The target was a PAS domain-containing protein from the Telluria group.

Target sequence: MSRESHDIGAEHEALIQFLYLAPVGLVQTNVQGDVTMMNPVAAQLLMPLSRDGGLDNLFTALARVAPELRERTDRHDEPYGKICDGLHVYLEAGAGARRAPQILALTLLKLDPERIMAVIDDITEQVRRERRLRQNDAWLNAILTGVQDYALVSLDLQGRLCDWNASVMRVTGFGPEAVGRPFTIFYPPDAVALEYRQDRLREADASGWSLDEGRRQRADGSVFWGSTLVAPLPEREPLPGDLEGAAYCLILRDLGKPQDMAARHQENAHAA

Starting nanobody, numbered sequentially along its chain: EVQLVESGGGLVQAGGSLRLSCVASGITLGTSLLAWYRQPPGNERDWVATIWLGNTAYADSVKGRFTVSRDNAKNTLYLQMNSLEPEDTATYYCWDLKNKIWGQGTLVTVSS

The two are predicted to dock like this:
């Protein structure tokens, strides 16, 4: 009995230390939101939102930035489970304090009919990075949409299409069935020497890019004059569990009908 | 038996400085999150500053003028208050998250 009491006390102290050093905010409440336990990270994140000096109730502390939490909790009839999962809470003008904007992810977990665990994570930098990526993607899409003669697609290490998008259909007439096929499907068969695909990829690796110009073929068999740039991509190693990653980017430009280009070449030859 | 006792308050002229102390007895402050609050006359308690594992945070009204620190060997929390203004007049309290206890307070009066 004495040894069991000592072992329970040591385990309790170790659990308190674990809670205190956790890098995310942790709050335990009853179903009314009354705080029974809170770690320092949670207190630091929530204390600027409270003027009562104790953070005694989680729903009261968050009332201005997440007023729906009380009702969501009341509507959660199951004895345990997620009341909300990663709810974004914005700490700016609504908090009444003048500070740099913060974005929190709030998860409420009903542990049993009487206890709730709140997990509070500061996700400000993650959201900012993801927003920048989305804006960059939108910028690239706007450029490709505005330049209707261009198709952009990724290739694997063997020069096969990794993806498909509307620019491929618009320029070449190939649909999503082109994924997995070599980029030489855009060429007439008589325009492609043996090992042409591998030679282009080798040149791209050695020189940073490979560019050719000449006859291309659409899915319907029609022919156009085009230029094709192939360039290596960074971080071509697939993530663990992925089968293939993107290794090259391909940019194909439609330069118009072959007879227009043939006439242009004749003019240049005469001018020379 | 567990106590927080504030000291170092008093009357000071605007632009002056004070250092408040909060001595803990019956507990070890250690890794606990500690905070300073203040209660202006006739008003509710307002958060002032927090310290935890070397991380500090301040209310906007005191940022740049107040510094919170701790001395674990003396089991003491400090608040260095510089460039005091009449609006800083209040009873100052320390607070310990781990034990959820308040000190008794120390009065700071800043005269113009």
């Amino acid at each position: 009995m004495s040894r069991e009491s000592h072992d329970i006390g040591a385990e309790h102290e170790a659990l308190i230390q674990f809670l205190y050093l956790a890098p995310v905010g942790l709050v335990q409440t009853n179903v009314q939101g009354d705080v029974t336990m809170m770690n320092p990270v949670a207190a630091q994140l929530l204390m600027p939102l409270s003027r009562d000096g104790g953070l005694d109730n989680l729903f009261t502390a968050l009332a201005r930035v997440a007023p729906e939490l009380r009702e969501r909790t009341d509507r959660h009839d199951e004895p345990y489970g997620k009341i909300c999962d990663g709810l974004h809470v914005y700490l700016e003008a609504g908090a009444g304090a003048r500070r740099a904007p913060q974005i929190l992810a709030l998860t409420l977990l009903k542990l049993d009919p009487e206890r709730i665990m709140a997990v509070i994570d500061d996700i400000t930098e993650q959201v900012r990075r993801e927003r920048r990526l989305r804006q960059n993607d939108a910028w690239l899409n706007a450029i490709l949409t505005g330049v209707q003669d261009y198709a952009l697609v990724s290739l694997d290490l063997q020069g096969r299409l990794c993806d498909w998008n509307a620019s491929v259909m618009r320029v070449t007439g190939f649909g999503p069935e082109a994924v997995g096929r070599p980029f030489t499907i855009f060429y007439p068969p008589d325009a492609v020497a043996l090992e042409y695909r591998q030679d282009r990829l080798r040149e791209a690796d050695a020189s940073g890019w490979s560019l050719d110009e000449g006859r291309r073929q659409r899915a319907d068999g029609s022919v156009f004059w085009g230029s094709t740039l192939v360039a290596p991509l960074p971080e071509r190693e697939p993530l663990p569990g992925d089968l293939e990653g993107a290794a090259y980017c391909l940019i194909l430009r439609d330069l118009g009908k072959p007879q227009d280009m043939a006439a242009r070449h004749q003019e240049n030859a005469h001018a020379a | 038996e567990v106590q927080l006792v504030e000291s170092g308050g008093g009357l000071v002229q605007a632009g002056g400085s004070l250092r408040l102390s909060c001595v803990a007895s019956g507990i070890t402050l250690g890794t606990s999150l500690l905070a300073w609050y203040r209660q202006p006359p006739g008003n509710e308690r307002d958060w002032v500053a927090t310290i935890w594992l070397g991380n500090t945070a301040y209310a906007d009204s005191v940022k740049g003028r107040f510094t919170v620190s701790r001395d674990n060997a003396k089991n003491t929390l400090y608040l260095q208050m510089n460039s005091l203004e009449p609006e800083d007049t209040a009873t100052y309290y320390c607070w310990d998250l781990k034990n959820k206890i308040w000190g008794q307070g120390t009065l700071v009066t800043v005269s113009s």

All structures and binding outcomes described here were computed, and none was measured.

The first trial changed L to M at position 33, in the binder's CDR1, where the leucine lay against target P40 and Q44. Our model estimated that the replacement diminished binding relative to the starting design, which remained the baseline. The variant could not be placed reliably on the target, so its contacts were unknown. A flexible methionine may have fitted this helical surface less well than a compact, branched leucine.

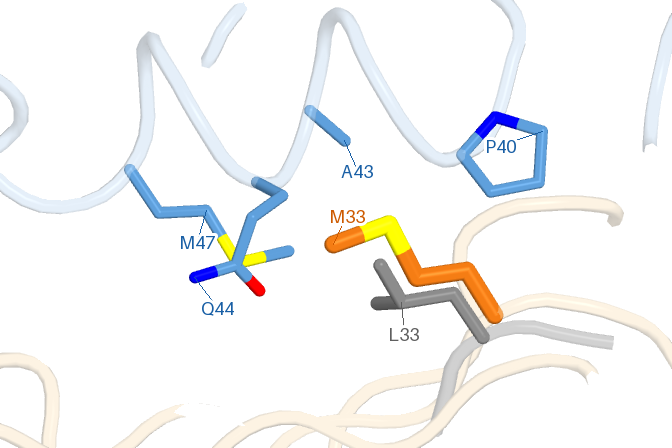
L to M at position 33, with the old side chain in gray, the new one in orange, and target P40, A43, Q44 and M47 in blue. Here and below, any dashes link polar atoms that lie close in one sampled model; a bond that most other predictions lack is treated as absent in the text.

The second trial changed L to E at position 53, a CDR2 residue that only grazed target L21. The predicted effect was weaker binding. No dependable arrangement of the complex emerged, but a charged carboxylate was plausibly a poor neighbor for a nonpolar patch.

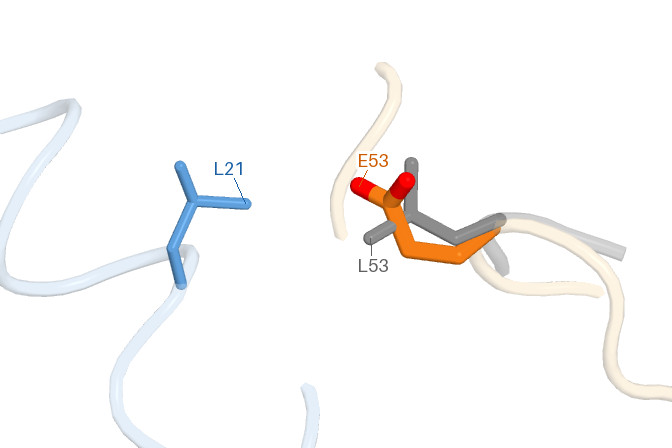
L to E at position 53, overlaid on the earlier pose beside target L21.

The third trial changed W to I at position 95, in CDR3, where the indole rested on target M47. The prediction flagged this variant as probably looser than the baseline. Its placement was uncertain. Methionine associates well with aromatic faces, and the smaller isoleucine presumably could not supply an equivalent surface.

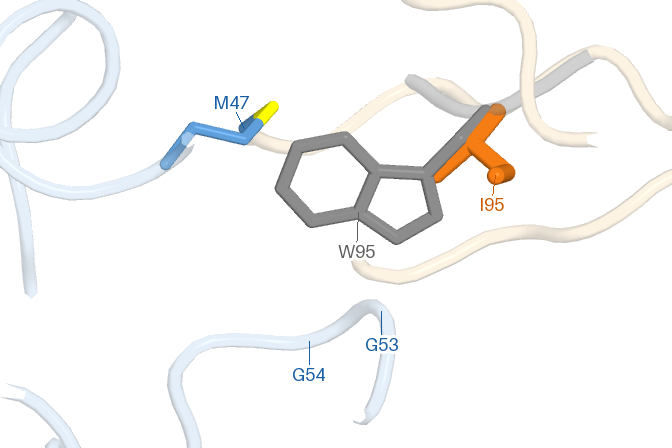
W to I at position 95, overlaid on the earlier pose with target M47, G53 and G54.

The fourth trial changed N to M at position 55, in CDR2, where the asparagine brushed target Q44. When this replacement entered the baseline, modelled binding weakened. No trustworthy pose was available to explain why, although the loss of an amide able to form hydrogen bonds may have mattered.

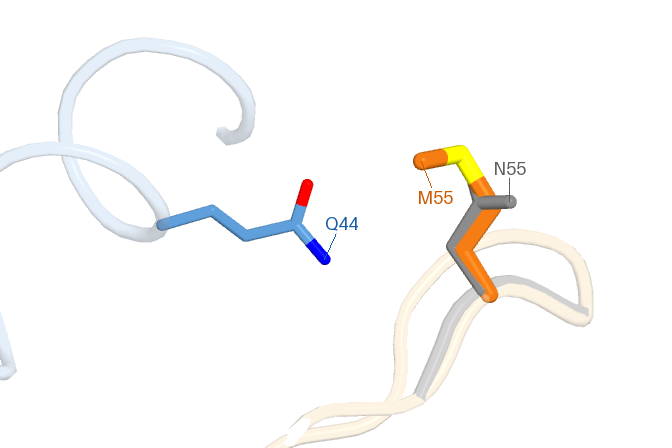
N to M at position 55, overlaid on the earlier pose beside target Q44.

The fifth trial combined two CDR1 replacements, S to G at position 32 and L to M at position 33. The serine had lightly touched target Y20, and the leucine had met P40 and Q44. Introduced into the baseline, the pair produced a predicted loss in binding and left the geometry unresolved. Since the methionine had been unfavorable alone, the glycine could not be assigned any blame.

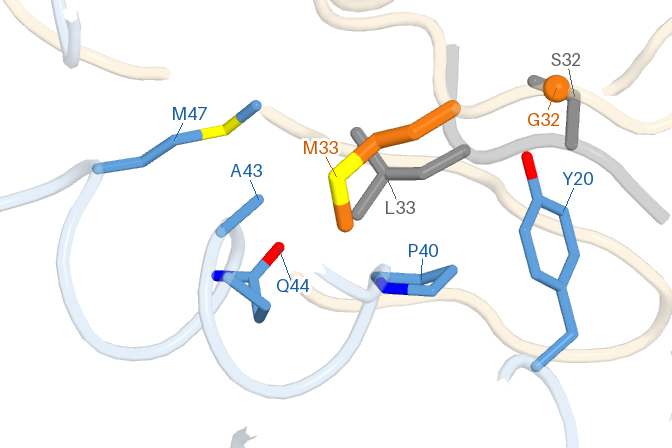
S to G at position 32 and L to M at position 33, with target Y20, P40, A43, Q44 and M47.

The sixth trial changed L to G at position 53, removing the CDR2 side chain that skimmed target L21. For this replacement, computed binding was lower than for the baseline. New contacts could not be established. Glycine may have cost nonpolar surface or made the loop too mobile.

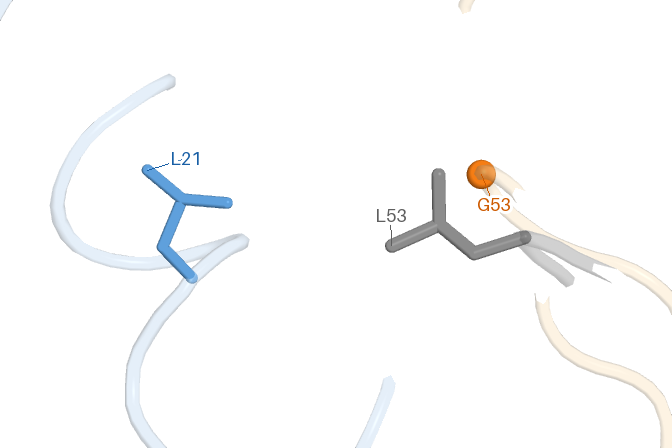
L to G at position 53, beside target L21.

The seventh trial paired T to N at position 31, in CDR1, with W to F at position 95, in CDR3. The threonine had been in marginal contact with target Y20, while the tryptophan had covered M47. Our model estimated that the pair diminished binding, and it gave no reliable complex. A smaller aromatic ring may have been an inadequate substitute for the indole, though this trial did not separate the two effects.

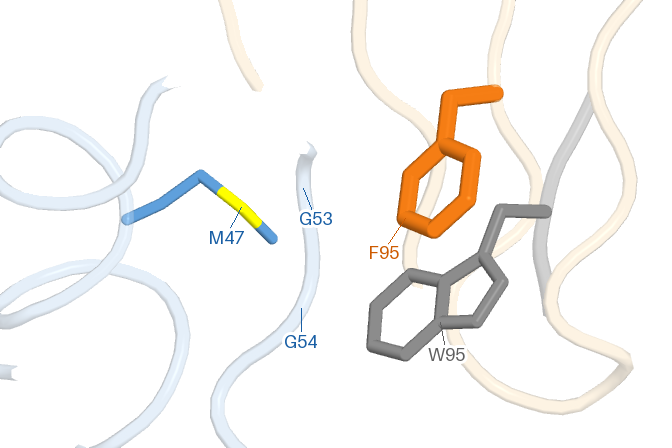
W to F at position 95, with target M47, G53 and G54.

The eighth trial made two CDR3 replacements, W to L at position 95 and K to I at position 98. The original residues had leaned on target M47 and Y20, respectively. The expected effect was weaker binding, so the starting design was still the baseline. The pose was again uncertain. All three variants lacking binder W95 had fared worse, which suggested a need for its broad ring without ruling out a role for the lysine.

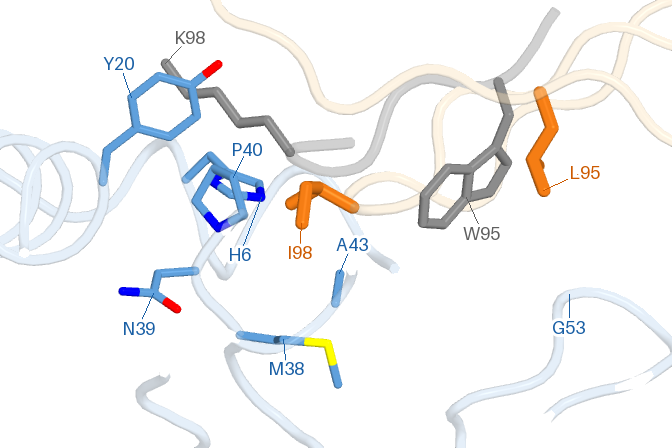
W to L at position 95 and K to I at position 98, with target residues including Y20, M38, P40 and G53.

The ninth trial changed S to T at position 32, the CDR1 site at the edge of target Y20. The prediction marked this variant as probably tighter, and it became the baseline. The threonine itself still only grazed Y20. Elsewhere, binder T50 gained contact with target M47, and binder N55 formed a backbone hydrogen bond with target Q44. The benefit therefore seemed indirect, perhaps because a side chain branched near the backbone restricted the loop and helped seat its neighbors.

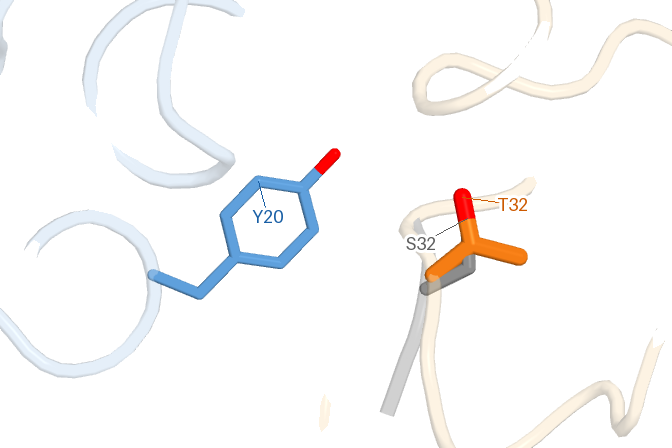
S to T at position 32, beside target Y20.

The tenth trial changed W to Q at position 52, in CDR2, where the tryptophan lay across target Y20 and P40. With this replacement in the baseline, predicted binding improved, and the glutamine was carried forward. It kept the P40 contact and formed a hydrogen bond to the backbone of target M38.

The binder also shifted on the target. Its L33 left target P40 and Q44 for M38, and its T50 lost M47, while framework residues Y37 and E44 gained contacts with target G54 and R51, respectively. A slimmer polar side chain probably satisfied a backbone group that the indole had not, while allowing the framework to settle differently.

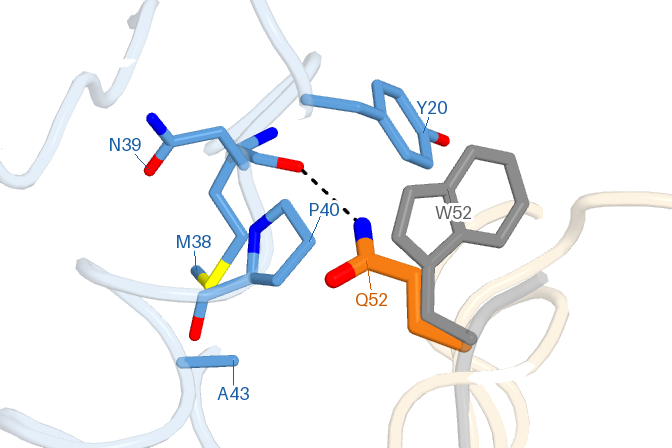
W to Q at position 52, with the old binder overlaid on the new pose near target Y20, M38, N39, P40 and A43.

The eleventh trial changed N to Q at position 55, in CDR2, where the asparagine now made only glancing contact with target Y20 and P40. Introduced into the baseline, the replacement produced no appreciable change in modelled binding and was not kept. The longer amide did settle against P40, but that contact may have been too modest to outweigh the cost of ordering a more flexible side chain.

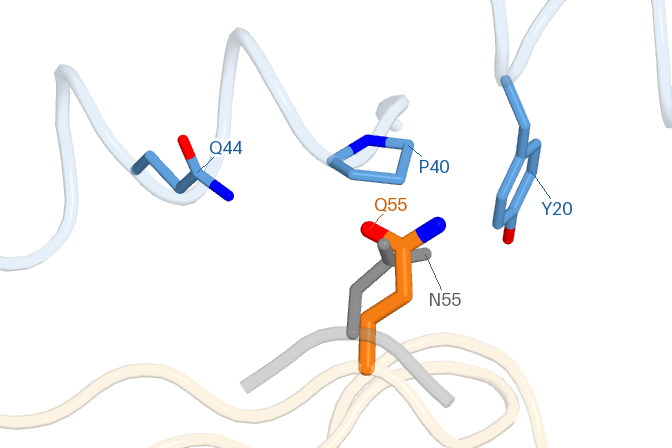
N to Q at position 55, with target Y20, P40 and Q44.

The twelfth trial changed T to N at position 31, where the CDR1 threonine had no persistent contact with the target. For this replacement, predicted binding was about steady, and the baseline was retained. The asparagine found no lasting partner either, which probably explained the tolerance. This pointed toward position 95 as the source of the seventh trial's loss, although the baseline had changed since then.

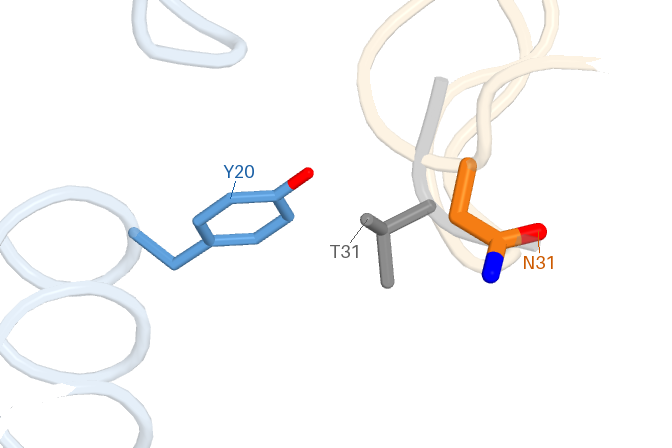
T to N at position 31, with target Y20.

The thirteenth trial combined L to Y at position 53 with N to K at position 55, both in CDR2. The leucine by now rested against target Y20, while the asparagine just reached Y20 and P40. Our model estimated that the pair boosted binding, and both replacements entered the baseline.

Binder Y53 lay against target I16 and Y20 and made a backbone hydrogen bond to Y20, while binder K55 pressed on Y20 and P40. In the framework, D60 gained a salt bridge with target R99. The aromatic ring and the lysine's long hydrocarbon stem plausibly covered this largely nonpolar helical patch more fully, but neither could be credited alone.

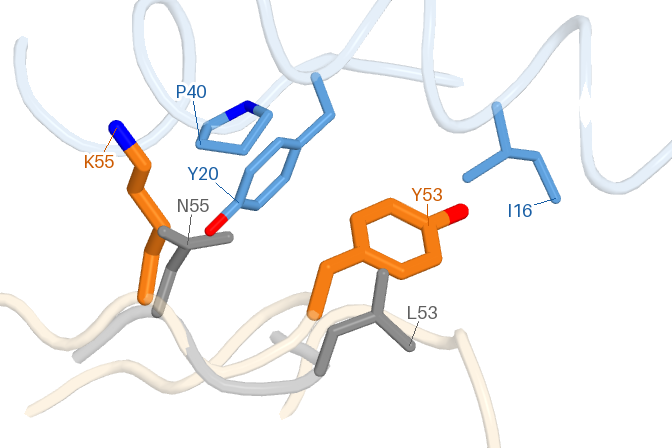
L to Y at position 53 and N to K at position 55, with target I16, Y20 and P40.

The fourteenth trial paired A to F at position 35, in CDR1, with K to R at position 100, in CDR3. The alanine had scarcely reached target M47. The lysine had hydrogen-bonded to the backbone of target V35 and lain against D56. The predicted effect was much weaker binding, and the pair was dropped. No credible pose remained to show the cause. Phenylalanine might have crowded the region around M47, or arginine's broad guanidinium group might have disturbed the backbone hydrogen bond.

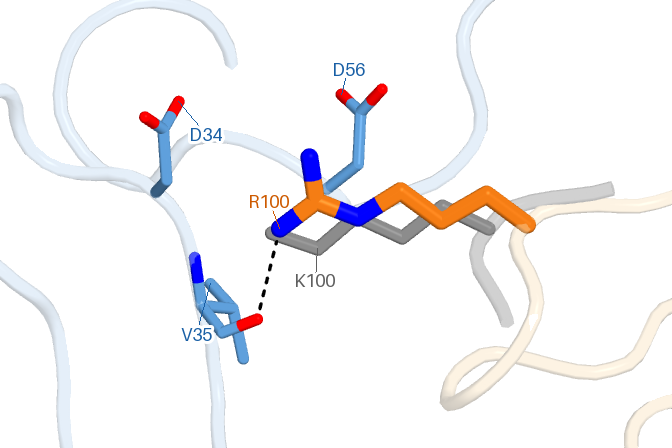
K to R at position 100, with target D34, V35 and D56.

The fifteenth trial changed L to V at position 97, in CDR3, where the leucine nestled against target V35. The prediction flagged this variant as probably far looser than the baseline, and it was not kept. Its contacts could not be assigned with confidence. Valine preserved the nonpolar character but was shorter and branched nearer the backbone, so it may have failed to reach the target or altered the loop's shape.

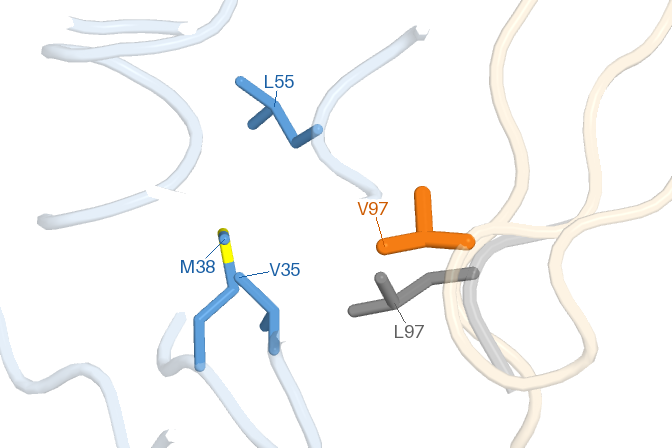
L to V at position 97, overlaid on the earlier pose with target V35, M38 and L55.

The best design overall came from the thirteenth trial. It carried S to T at position 32, W to Q at position 52, L to Y at position 53 and N to K at position 55. It was predicted to bind far better than the starting nanobody, with moderate confidence in the modelled interface.

Final sequence: EVQLVESGGGLVQAGGSLRLSCVASGITLGTTLLAWYRQPPGNERDWVATIQYGKTAYADSVKGRFTVSRDNAKNTLYLQMNSLEPEDTATYYCWDLKNKIWGQGTLVTVSS

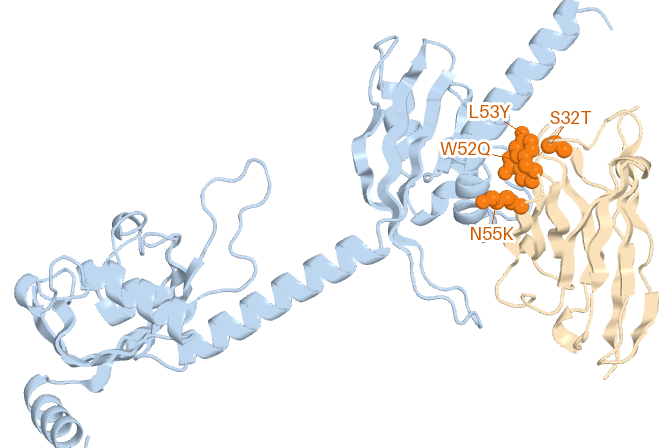
The whole final complex, with the target in pale blue, the binder in pale orange and the side chains that differ from the start as orange spheres.

Taken together, the predictions favored a binder that covered the target's nonpolar patches and hydrogen-bonded to the backbone beside them. In CDR2, this meant a slim amide at position 52 for the backbone of target M38, and an aromatic Y53 paired with a long K55 over I16, Y20 and P40. In CDR1, they favored threonine at position 32 and retained leucine at position 33, which ended against target M38. In CDR3, they favored the full indole of W95 against target M47 and the reach of L97 toward V35, with K100 bonded to the V35 backbone.

The framework also carried much of the modelled interface, although it was never varied. Binder Y37 and W47 supplied aromatic surfaces for target M47, and W102 met target G54. The acidic binder residues E44, D46 and D60 formed salt bridges with target R64, R51 and R99, respectively.

On the baselines where they were tried, the predictions disfavored smaller side chains at binder positions 95 and 97, methionine at 33 or 55, glutamate or glycine at 53, and the combination of phenylalanine at 35 with arginine at 100.